User: The target is a TPR repeat-containing protein from Reichenbachiella, possibly a single domain of it.

Target sequence: MKRVSILLLAIVTQGQVMAQAPSLDQAHGLLSEGYLEEALDMFNDLEKTNNNNPEFFFLRGSCLSELGENENAIVDLNVSISLDNKNADAFYQRGFAYFTIGDSQMALKDFNQAIVISPTYGEAYLNRGTVQYDLGNAEAACQDWQYALDAGLTLAQALIDQLCKD

Starting nanobody, numbered sequentially along its chain: QVQLQESGGGLVQPGGSLRLSCAASGLISRISFMSWYRQAPGKERELVATTFGLGRETQYADSVKGRFTISRDNAKNTVSLQMNSLKPEDTAVYYCNLIDMRAGSFEPYWGQGTQVTVSS

A model of the two together, with the target as the first chain:
């Protein structure tokens, strides 16, 4: 994991240091750049001021998922979805966390919902296909991987080539 | 970044056995495919066997069913291929392959290969 000192974001003007308060955008930036532990620390500092914000719980849940803390990720993603049930990304991330802990039925439900909300969600098709393959449904898996490819996920071609030959 | 290292190849007589092993030198998600491929001289690379890290799906090429067994040890990050009743047509370079299914991305990884030669 990468580490970044939050204090290095301070802006110096006229010889004064203005300490920058943590913000959701800063935590999101850390998450996007792969500074997962630093992002999580900042998200935890932001919880009291974001306790009704579905985006906060979505972002922290995603961070927890990337850290491998899948049960805690599901808890946050449950809150995000209860506050906003139209965020396809939140369903996708919860589905991925469920898949990682071996709950394939809950993973399928969440990937299905992500696709209902966003019919061109390449990653949801990719991972729904992989769940279907794990369950022995090879034809359904290959169709979902083709949908992922059609949605622009060109890496799905490797799965199709390797696992979908007649 | 994951690196794959195959071992266990060699020269064997027809009817003999070999065990190939592939060790991963990085973190691997449980939601990943580990596979064995082979490429004989002048032929295209072909899938031999594949397994998924959750343990529910294992597939074999028709030409090796009943003779080859793929197994995976998630604690050691290894996949093995037990090859029994070997035939001259099994002669090839054998490659380990990993497709690691991660949130937001995945990457295929290949080993450098290990030679298996079945010769009378």
């Amino acid at each position: 994991m990468k580490r970044v000192s939050i204090l290095l974001l301070a802006i110096v003007t006229q010889g004064q240091v203005m300490a920058q308060a943590p913000s959701l955008d800063q935590a999101h930036g850390l998450l996007s750049e792969g500074y997962l532990e630093e992002a999580l620390d900042m998200f935890n500092d932001l919880e009291k001021t974001n306790n009704n914000n579905p985006e906060f719980f979505f972002l922290r849940g995603s961070c927890l998922s990337e850290l491998g803390e899948n049960e805690n990720a599901i808890v946050d993603l449950n809150v995000s979805i209860s506050l906003d049930n139209k965020n396809a990304d939140a369903f996708y991330q919860r589905g991925f966390a469920y898949f990682t802990i071996g709950d394939s039925q809950m993973a399928l439900k969440d990937f299905n919902q992500a696709i209902v909300i966003s019919p061109t969600y390449g990653e949801a098709y990719l991972n729904r296909g992989t769940v279907q393959y794990d369950l022995g449904n090879a034809e359904a898996a290959c169709q979902d991987w083709q949908y992922a490819l059609d949605a622009g996920l060109t890496l799905a071609q490797a799965l199709i080539d390797q696992l979908c030959k007649d | 970044q994951v690196q794959l290292q195959e071992s266990g190849g060699g020269l064997v007589q027809p009817g003999g056995s070999l065990r190939l092993s592939c060790a991963a030198s990085g973190l691997i998600s449980r939601i990943s495919f580990m596979s064995w491929y082979r490429q004989a001289p002048g032929k295209e690379r072909e899938l031999v066997a594949t397994t998924f890290g959750l343990g529910r799906e294992t597939q074999y090429a028709d030409s090796v069913k009943g003779r080859f067994t793929i197994s995976r040890d998630n604690a050691k990050n290894t996949v093995s291929l037990q090859m029994n009743s070997l035939k001259p047509e099994d002669t090839a370079v054998y490659y380990c392959n990993l497709i690691d299914m991660r949130a937001g991305s995945f990457e295929p990884y290949w080993g450098q290969g290990t030679q298996v030669t079945v010769s009378s």

Every structure and binding outcome here is predicted by modeling, not measured.

What does Phe33Leu in the nanobody's CDR1 do?

Expert: Phe33Leu is computed to be unfavorable against the starting design. Phe33 rests against the target's Thr130, Tyr133, Trp145, Leu159 and Leu163, a mostly hydrophobic helical surface. The mutant has no reliable pose, but leucine probably covers that surface less well than a broad ring.

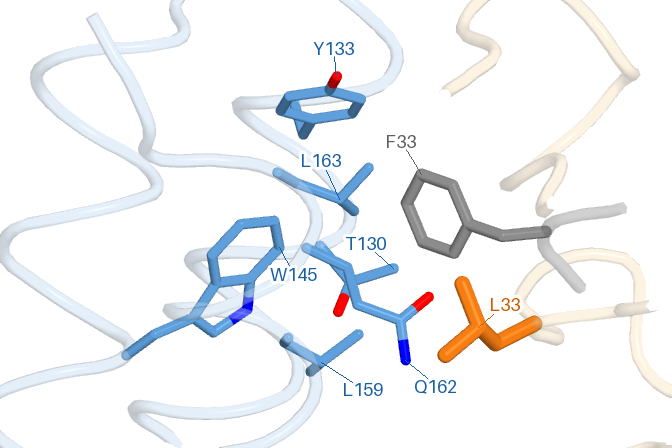
Phe33Leu is shown near target Tyr133, Trp145 and Leu159, with the old side chain gray, the new one orange and target residues blue. Dashes in these pictures mark polar contacts in a single prediction; some don't hold up in repeat predictions, and the text doesn't count them.

User: What about Arg102Glu in CDR3?

Expert: Arg102Glu comes out behind in the prediction. Arginine only grazes the target's Phe96, and the mutant cannot be placed with confidence, so these contacts do not explain the cost of reversing the charge.

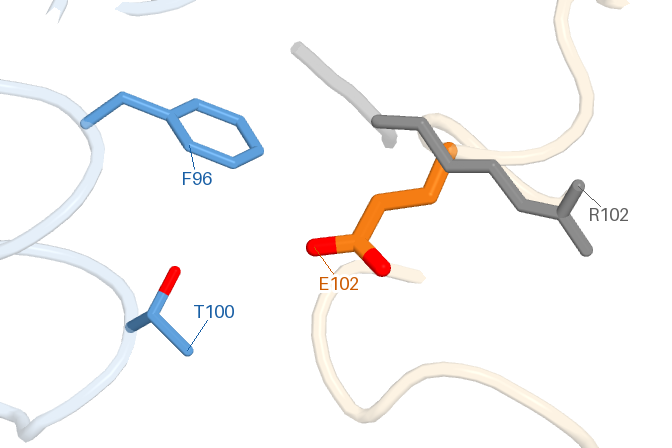
Arg102Glu is shown with target Phe96 and Thr100.

User: How does Phe52Glu in CDR2 fare?

Expert: Phe52Glu is computed to be unfavorable. The ring lies against the target's Phe99, Thr130 and Asp134. The new pose is uncertain, but glutamate likely sacrifices hydrophobic packing while bringing a negative charge near that aspartate.

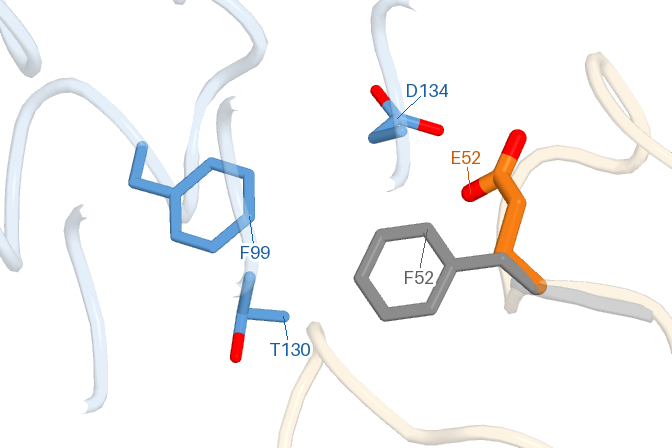
Phe52Glu is laid onto the earlier pose beside target Phe99, Thr130 and Asp134.

User: And Phe52Trp?

Expert: Phe52Trp also falls behind in the prediction, with no dependable pose. Aromatic character alone seems insufficient: the space by the target's Phe99 and Thr130 may fit phenylalanine better than the larger indole.

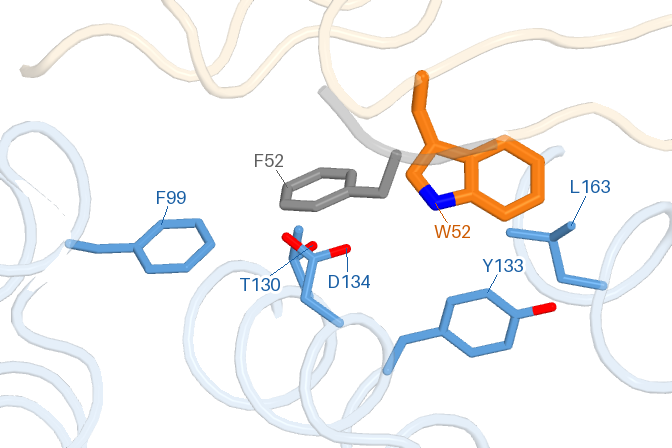
Phe52Trp appears among target Phe99, Thr130, Tyr133 and Asp134.

User: What happens with Ile99Val in CDR3?

Expert: The prediction puts Ile99Val behind the starting design. Isoleucine touches the target's Leu159. Valine is one carbon smaller and may not reach as well, though the mutant's contacts are unresolved.

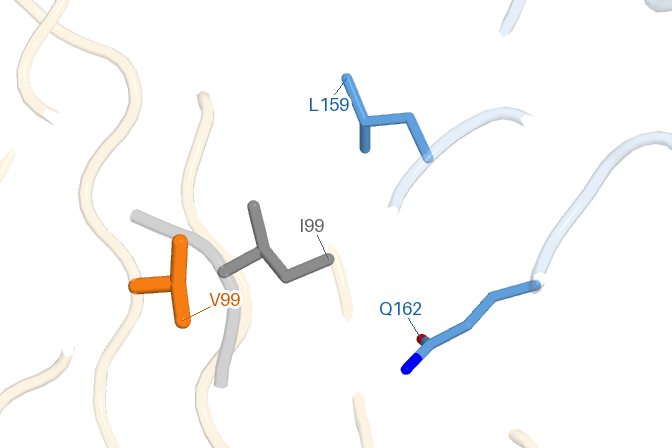
Ile99Val is drawn beside target Leu159 and Gln162.

User: What about Gly104Met in CDR3?

Expert: Gly104Met is computed to be favorable, making this mutant the best design so far. Glycine only brushes the target's Tyr92 and Glu123, and methionine finds no consistent partner. The binder also loses Phe33's packing with target Trp145, Thr50's with target Leu163, and Gln59's hydrogen bond to target Tyr133. The contacts do not explain the gain; replacing flexible glycine might alter the loop's preferred shape.

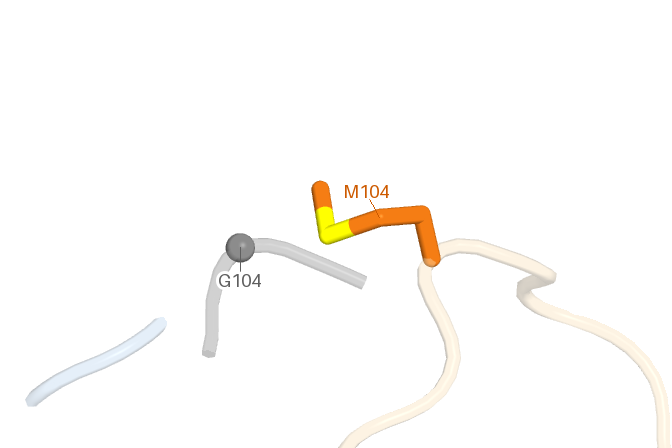
Gly104Met is shown with the old binder laid onto the new pose and no target residue close enough to draw.

User: With Met104 kept, what does Leu54Arg in CDR2 do?

Expert: Leu54Arg comes out behind in the prediction. Leucine leans on the target's Phe99, whereas arginine makes no lasting contact. The binder's Phe52 loses touch with that ring too, suggesting that a charged residue here disturbs a shared hydrophobic cluster.

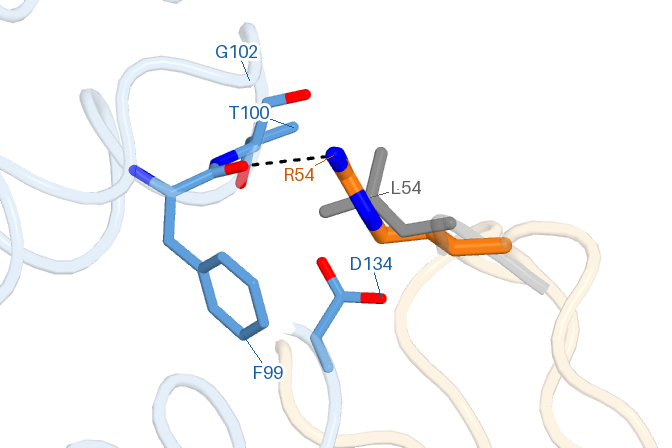
Leu54Arg appears with target Phe99, Thr100 and Asp134.

User: And Glu57Tyr in CDR2?

Expert: Glu57Tyr is computed to be strongly unfavorable. Glutamate lies against the target's Tyr133, and the mutant yields no trustworthy pose. A rigid, bulky ring may not fit where a flexible chain does.

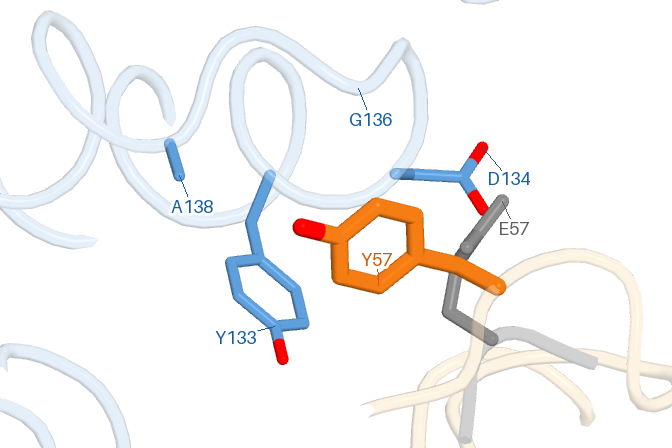
Glu57Tyr is shown near target Tyr133, Asp134 and Gly136.

User: How does Ile99Phe compare?

Expert: Ile99Phe lands far behind in the prediction. In the best design so far, Ile99 meets the target's Leu155; where phenylalanine would sit is unclear. Since valine also loses ground, this position seems to need a particular size and shape as well as hydrophobicity.

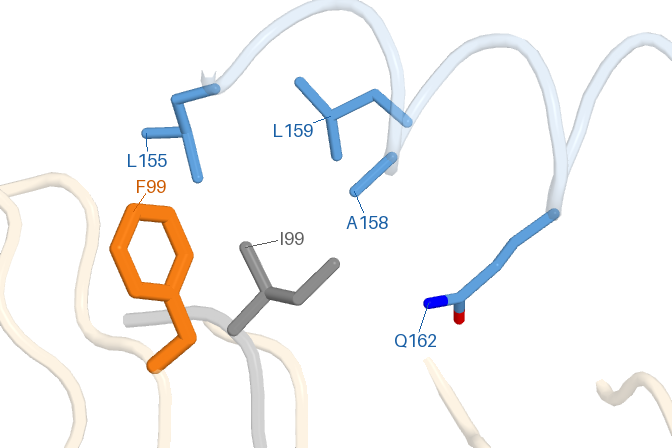
Ile99Phe is drawn with target Leu155, Ala158 and Leu159.

User: What does Phe33Glu do?

Expert: Phe33Glu is computed to be highly unfavorable. Here the ring contacts the target's Thr130, Tyr133, Leu159 and Leu163. No reliable pose emerges, but burying a carboxylate there would probably strip away its water without supplying a positive partner.

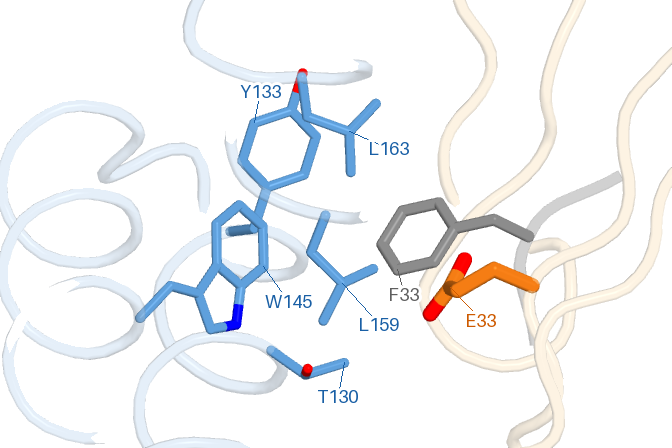
Phe33Glu appears among target Thr130, Tyr133, Leu159 and Leu163.

User: What about Glu107Asn in CDR3?

Expert: In the prediction, Glu107Asn comes out behind. Glutamate only skims the target's Leu155, and asparagine has no persistent contact. The substitution removes a charge, but such sparse contacts leave the result unexplained.

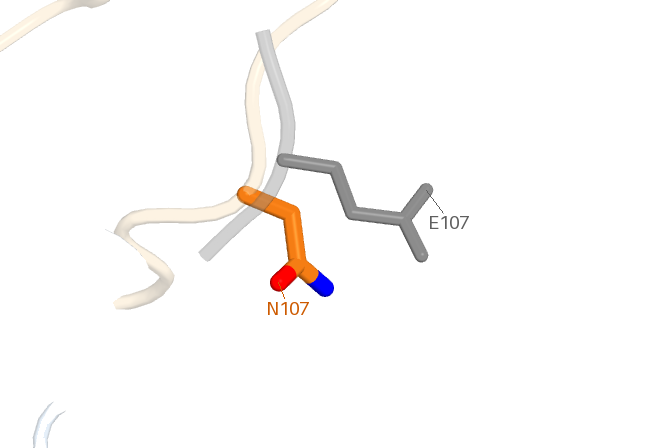
Glu107Asn is shown with no target residue near enough to draw.

User: And Ile31Tyr in CDR1?

Expert: Ile31Tyr is computed to be unfavorable by a wide margin. Isoleucine nestles against the target's Phe96, Phe99 and Thr100. The mutant's placement is uncertain; a long ring with a polar tip may crowd a patch suited to a compact, branched hydrocarbon.

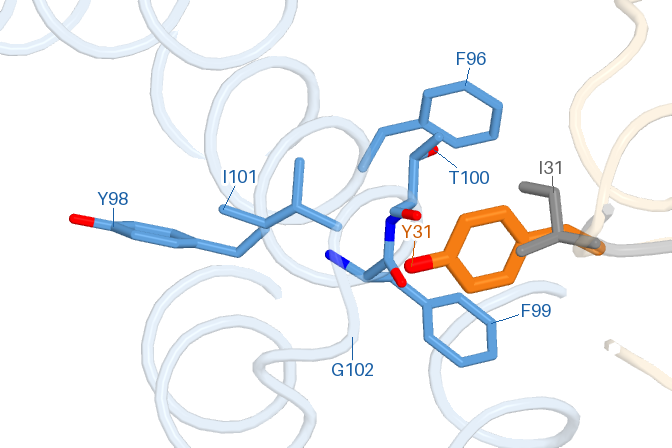
Ile31Tyr is laid onto the earlier pose near target Phe96, Phe99 and Thr100.

User: How does Phe33Leu fare now that Met104 is present?

Expert: This time Phe33Leu comes out far behind in the prediction, again without a dependable pose. Leucine apparently cannot replace the ring against the target's Thr130, Tyr133, Leu159 and Leu163 in either background.

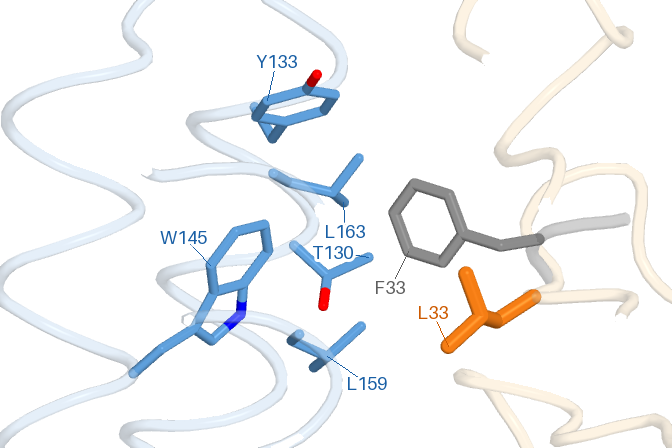
Phe33Leu is drawn beside target Thr130, Tyr133, Leu159 and Leu163.

User: What happens with Phe106Trp in CDR3?

Expert: Phe106Trp is computed to be unfavorable. Phenylalanine touches the target's Leu155, while tryptophan holds no stable contact, perhaps because of its bulk. The binder's Thr50 regains target Leu163 and its Gln59 again hydrogen-bonds to target Tyr133, evidently without making up the difference.

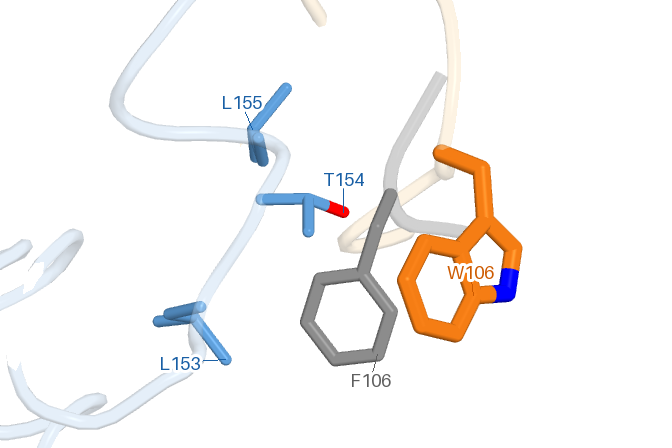
Phe106Trp appears near target Leu153, Thr154 and Leu155.

User: What about Phe33Pro?

Expert: The prediction leaves Phe33Pro far behind. Its pose is unresolved, but proline probably cannot span the surface from the target's Tyr133 to Leu159. It also removes a backbone hydrogen-bond donor and may distort CDR1.

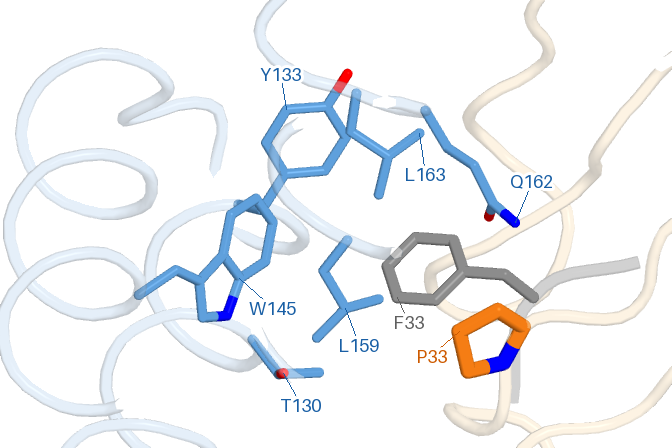
Phe33Pro is shown with target Tyr133, Trp145, Leu159 and Leu163.

User: And Phe33Val?

Expert: Phe33Val is computed to be strongly unfavorable too, and cannot be positioned reliably. Leucine, glutamate, proline and valine all lack phenylalanine's broad, flat face, which is plausibly what the surface around the target's Tyr133 and Leu159 rewards.

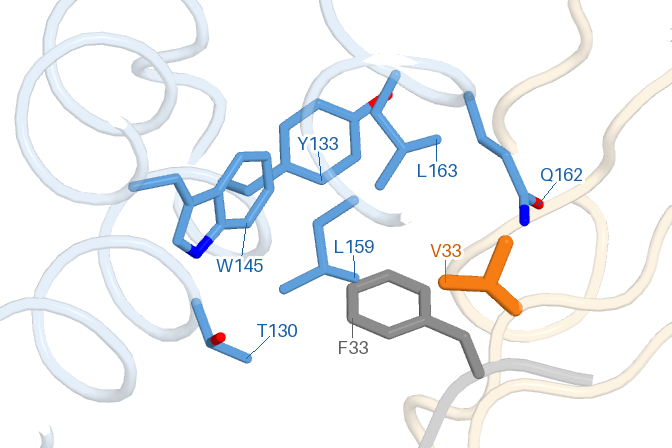
Phe33Val is drawn among target Thr130, Tyr133, Leu159 and Leu163.

User: What does Glu57Lys do?

Expert: Glu57Lys comes out ahead in the prediction and joins Met104 in the best design so far. Lysine keeps the contact with the target's Tyr133 and also reaches its Asp134. A flexible, positive chain may suit that acidic neighbor better than glutamate or tyrosine, although no salt bridge is modeled.

Elsewhere, the binder's Phe52 gains packing with target Tyr133 and its Asn97 hydrogen-bonds to target Gln162, while its Leu54 loses target Phe99.

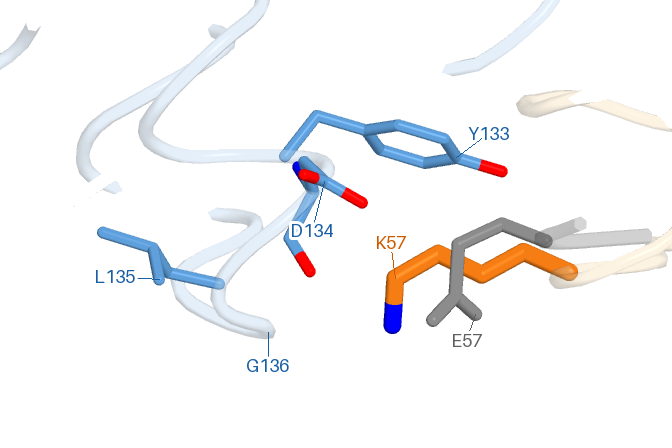
Glu57Lys appears beside target Tyr133, Asp134 and Leu135.

User: On that background, how does Ala103Pro in CDR3 fare?

Expert: Ala103Pro is computed to be favorable and is kept. Alanine has no consistent contact, whereas proline settles against the target's Tyr92, Gln93 and Phe96. Its ring may both complement those aromatic faces and stiffen the loop. The binder also picks up packing from Ile31 to target Thr100 and from Leu54 to target Phe99, plus a backbone hydrogen bond from Met101 to target Asn127.

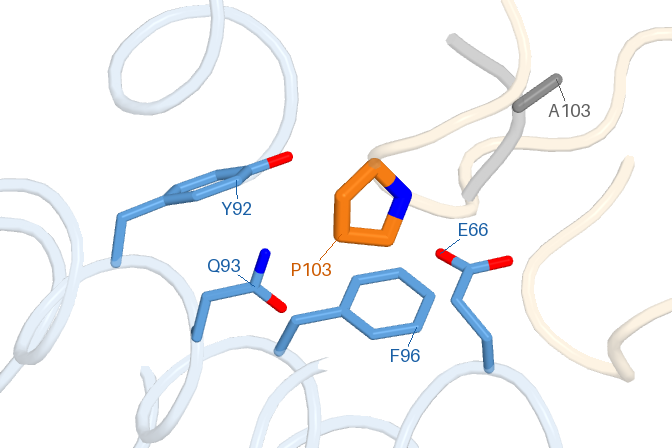
Ala103Pro is shown near target Tyr92, Gln93 and Phe96, with the old binder laid onto the new pose.

User: Which design is best overall?

Expert: The design carrying Glu57Lys, Ala103Pro and Gly104Met, which comes out far ahead of the start in the prediction.

Its sequence: QVQLQESGGGLVQPGGSLRLSCAASGLISRISFMSWYRQAPGKERELVATTFGLGRKTQYADSVKGRFTISRDNAKNTVSLQMNSLKPEDTAVYYCNLIDMRPMSFEPYWGQGTQVTVSS

Its interface is modeled with confidence. The binder's Met104 now lies against the target's Leu31, Ser32 and Glu66, with a backbone hydrogen bond to that glutamate. The binder's Arg102 forms a salt bridge with the same residue and hydrogen-bonds to its backbone. These contacts belong to the combined design and need not explain the earlier results.

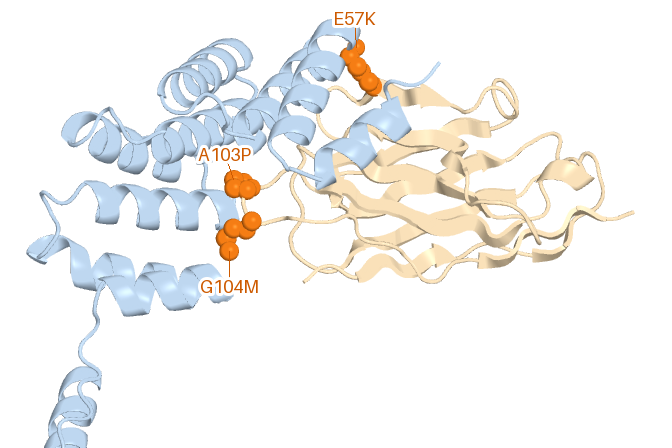
The whole final complex shows the target in pale blue, the binder in pale orange and the side chains that differ from the start as orange spheres.

User: What does this target want from a binder?

Expert: The predictions favor closely fitted hydrophobic side chains against its helices. On the binder, that means phenylalanine at 33 and 52 around target Thr130 and Tyr133, Ile31 and Leu54 by target Phe99, and Ile99 by target Leu155 and Leu159.

Around that core, they favor a flexible, positive lysine at binder position 57 near target Asp134, proline at 103 against target Tyr92 and Phe96, and methionine over glycine at 104. They also favor keeping the binder's Arg102, Phe106 and Glu107, though each is compared with only one alternative.

They disfavor shrinking the binder's Phe33 or Ile99, placing larger aromatic side chains at 31, 52, 57, 99 or 106, and introducing charge at the hydrophobic positions 33, 52 and 54.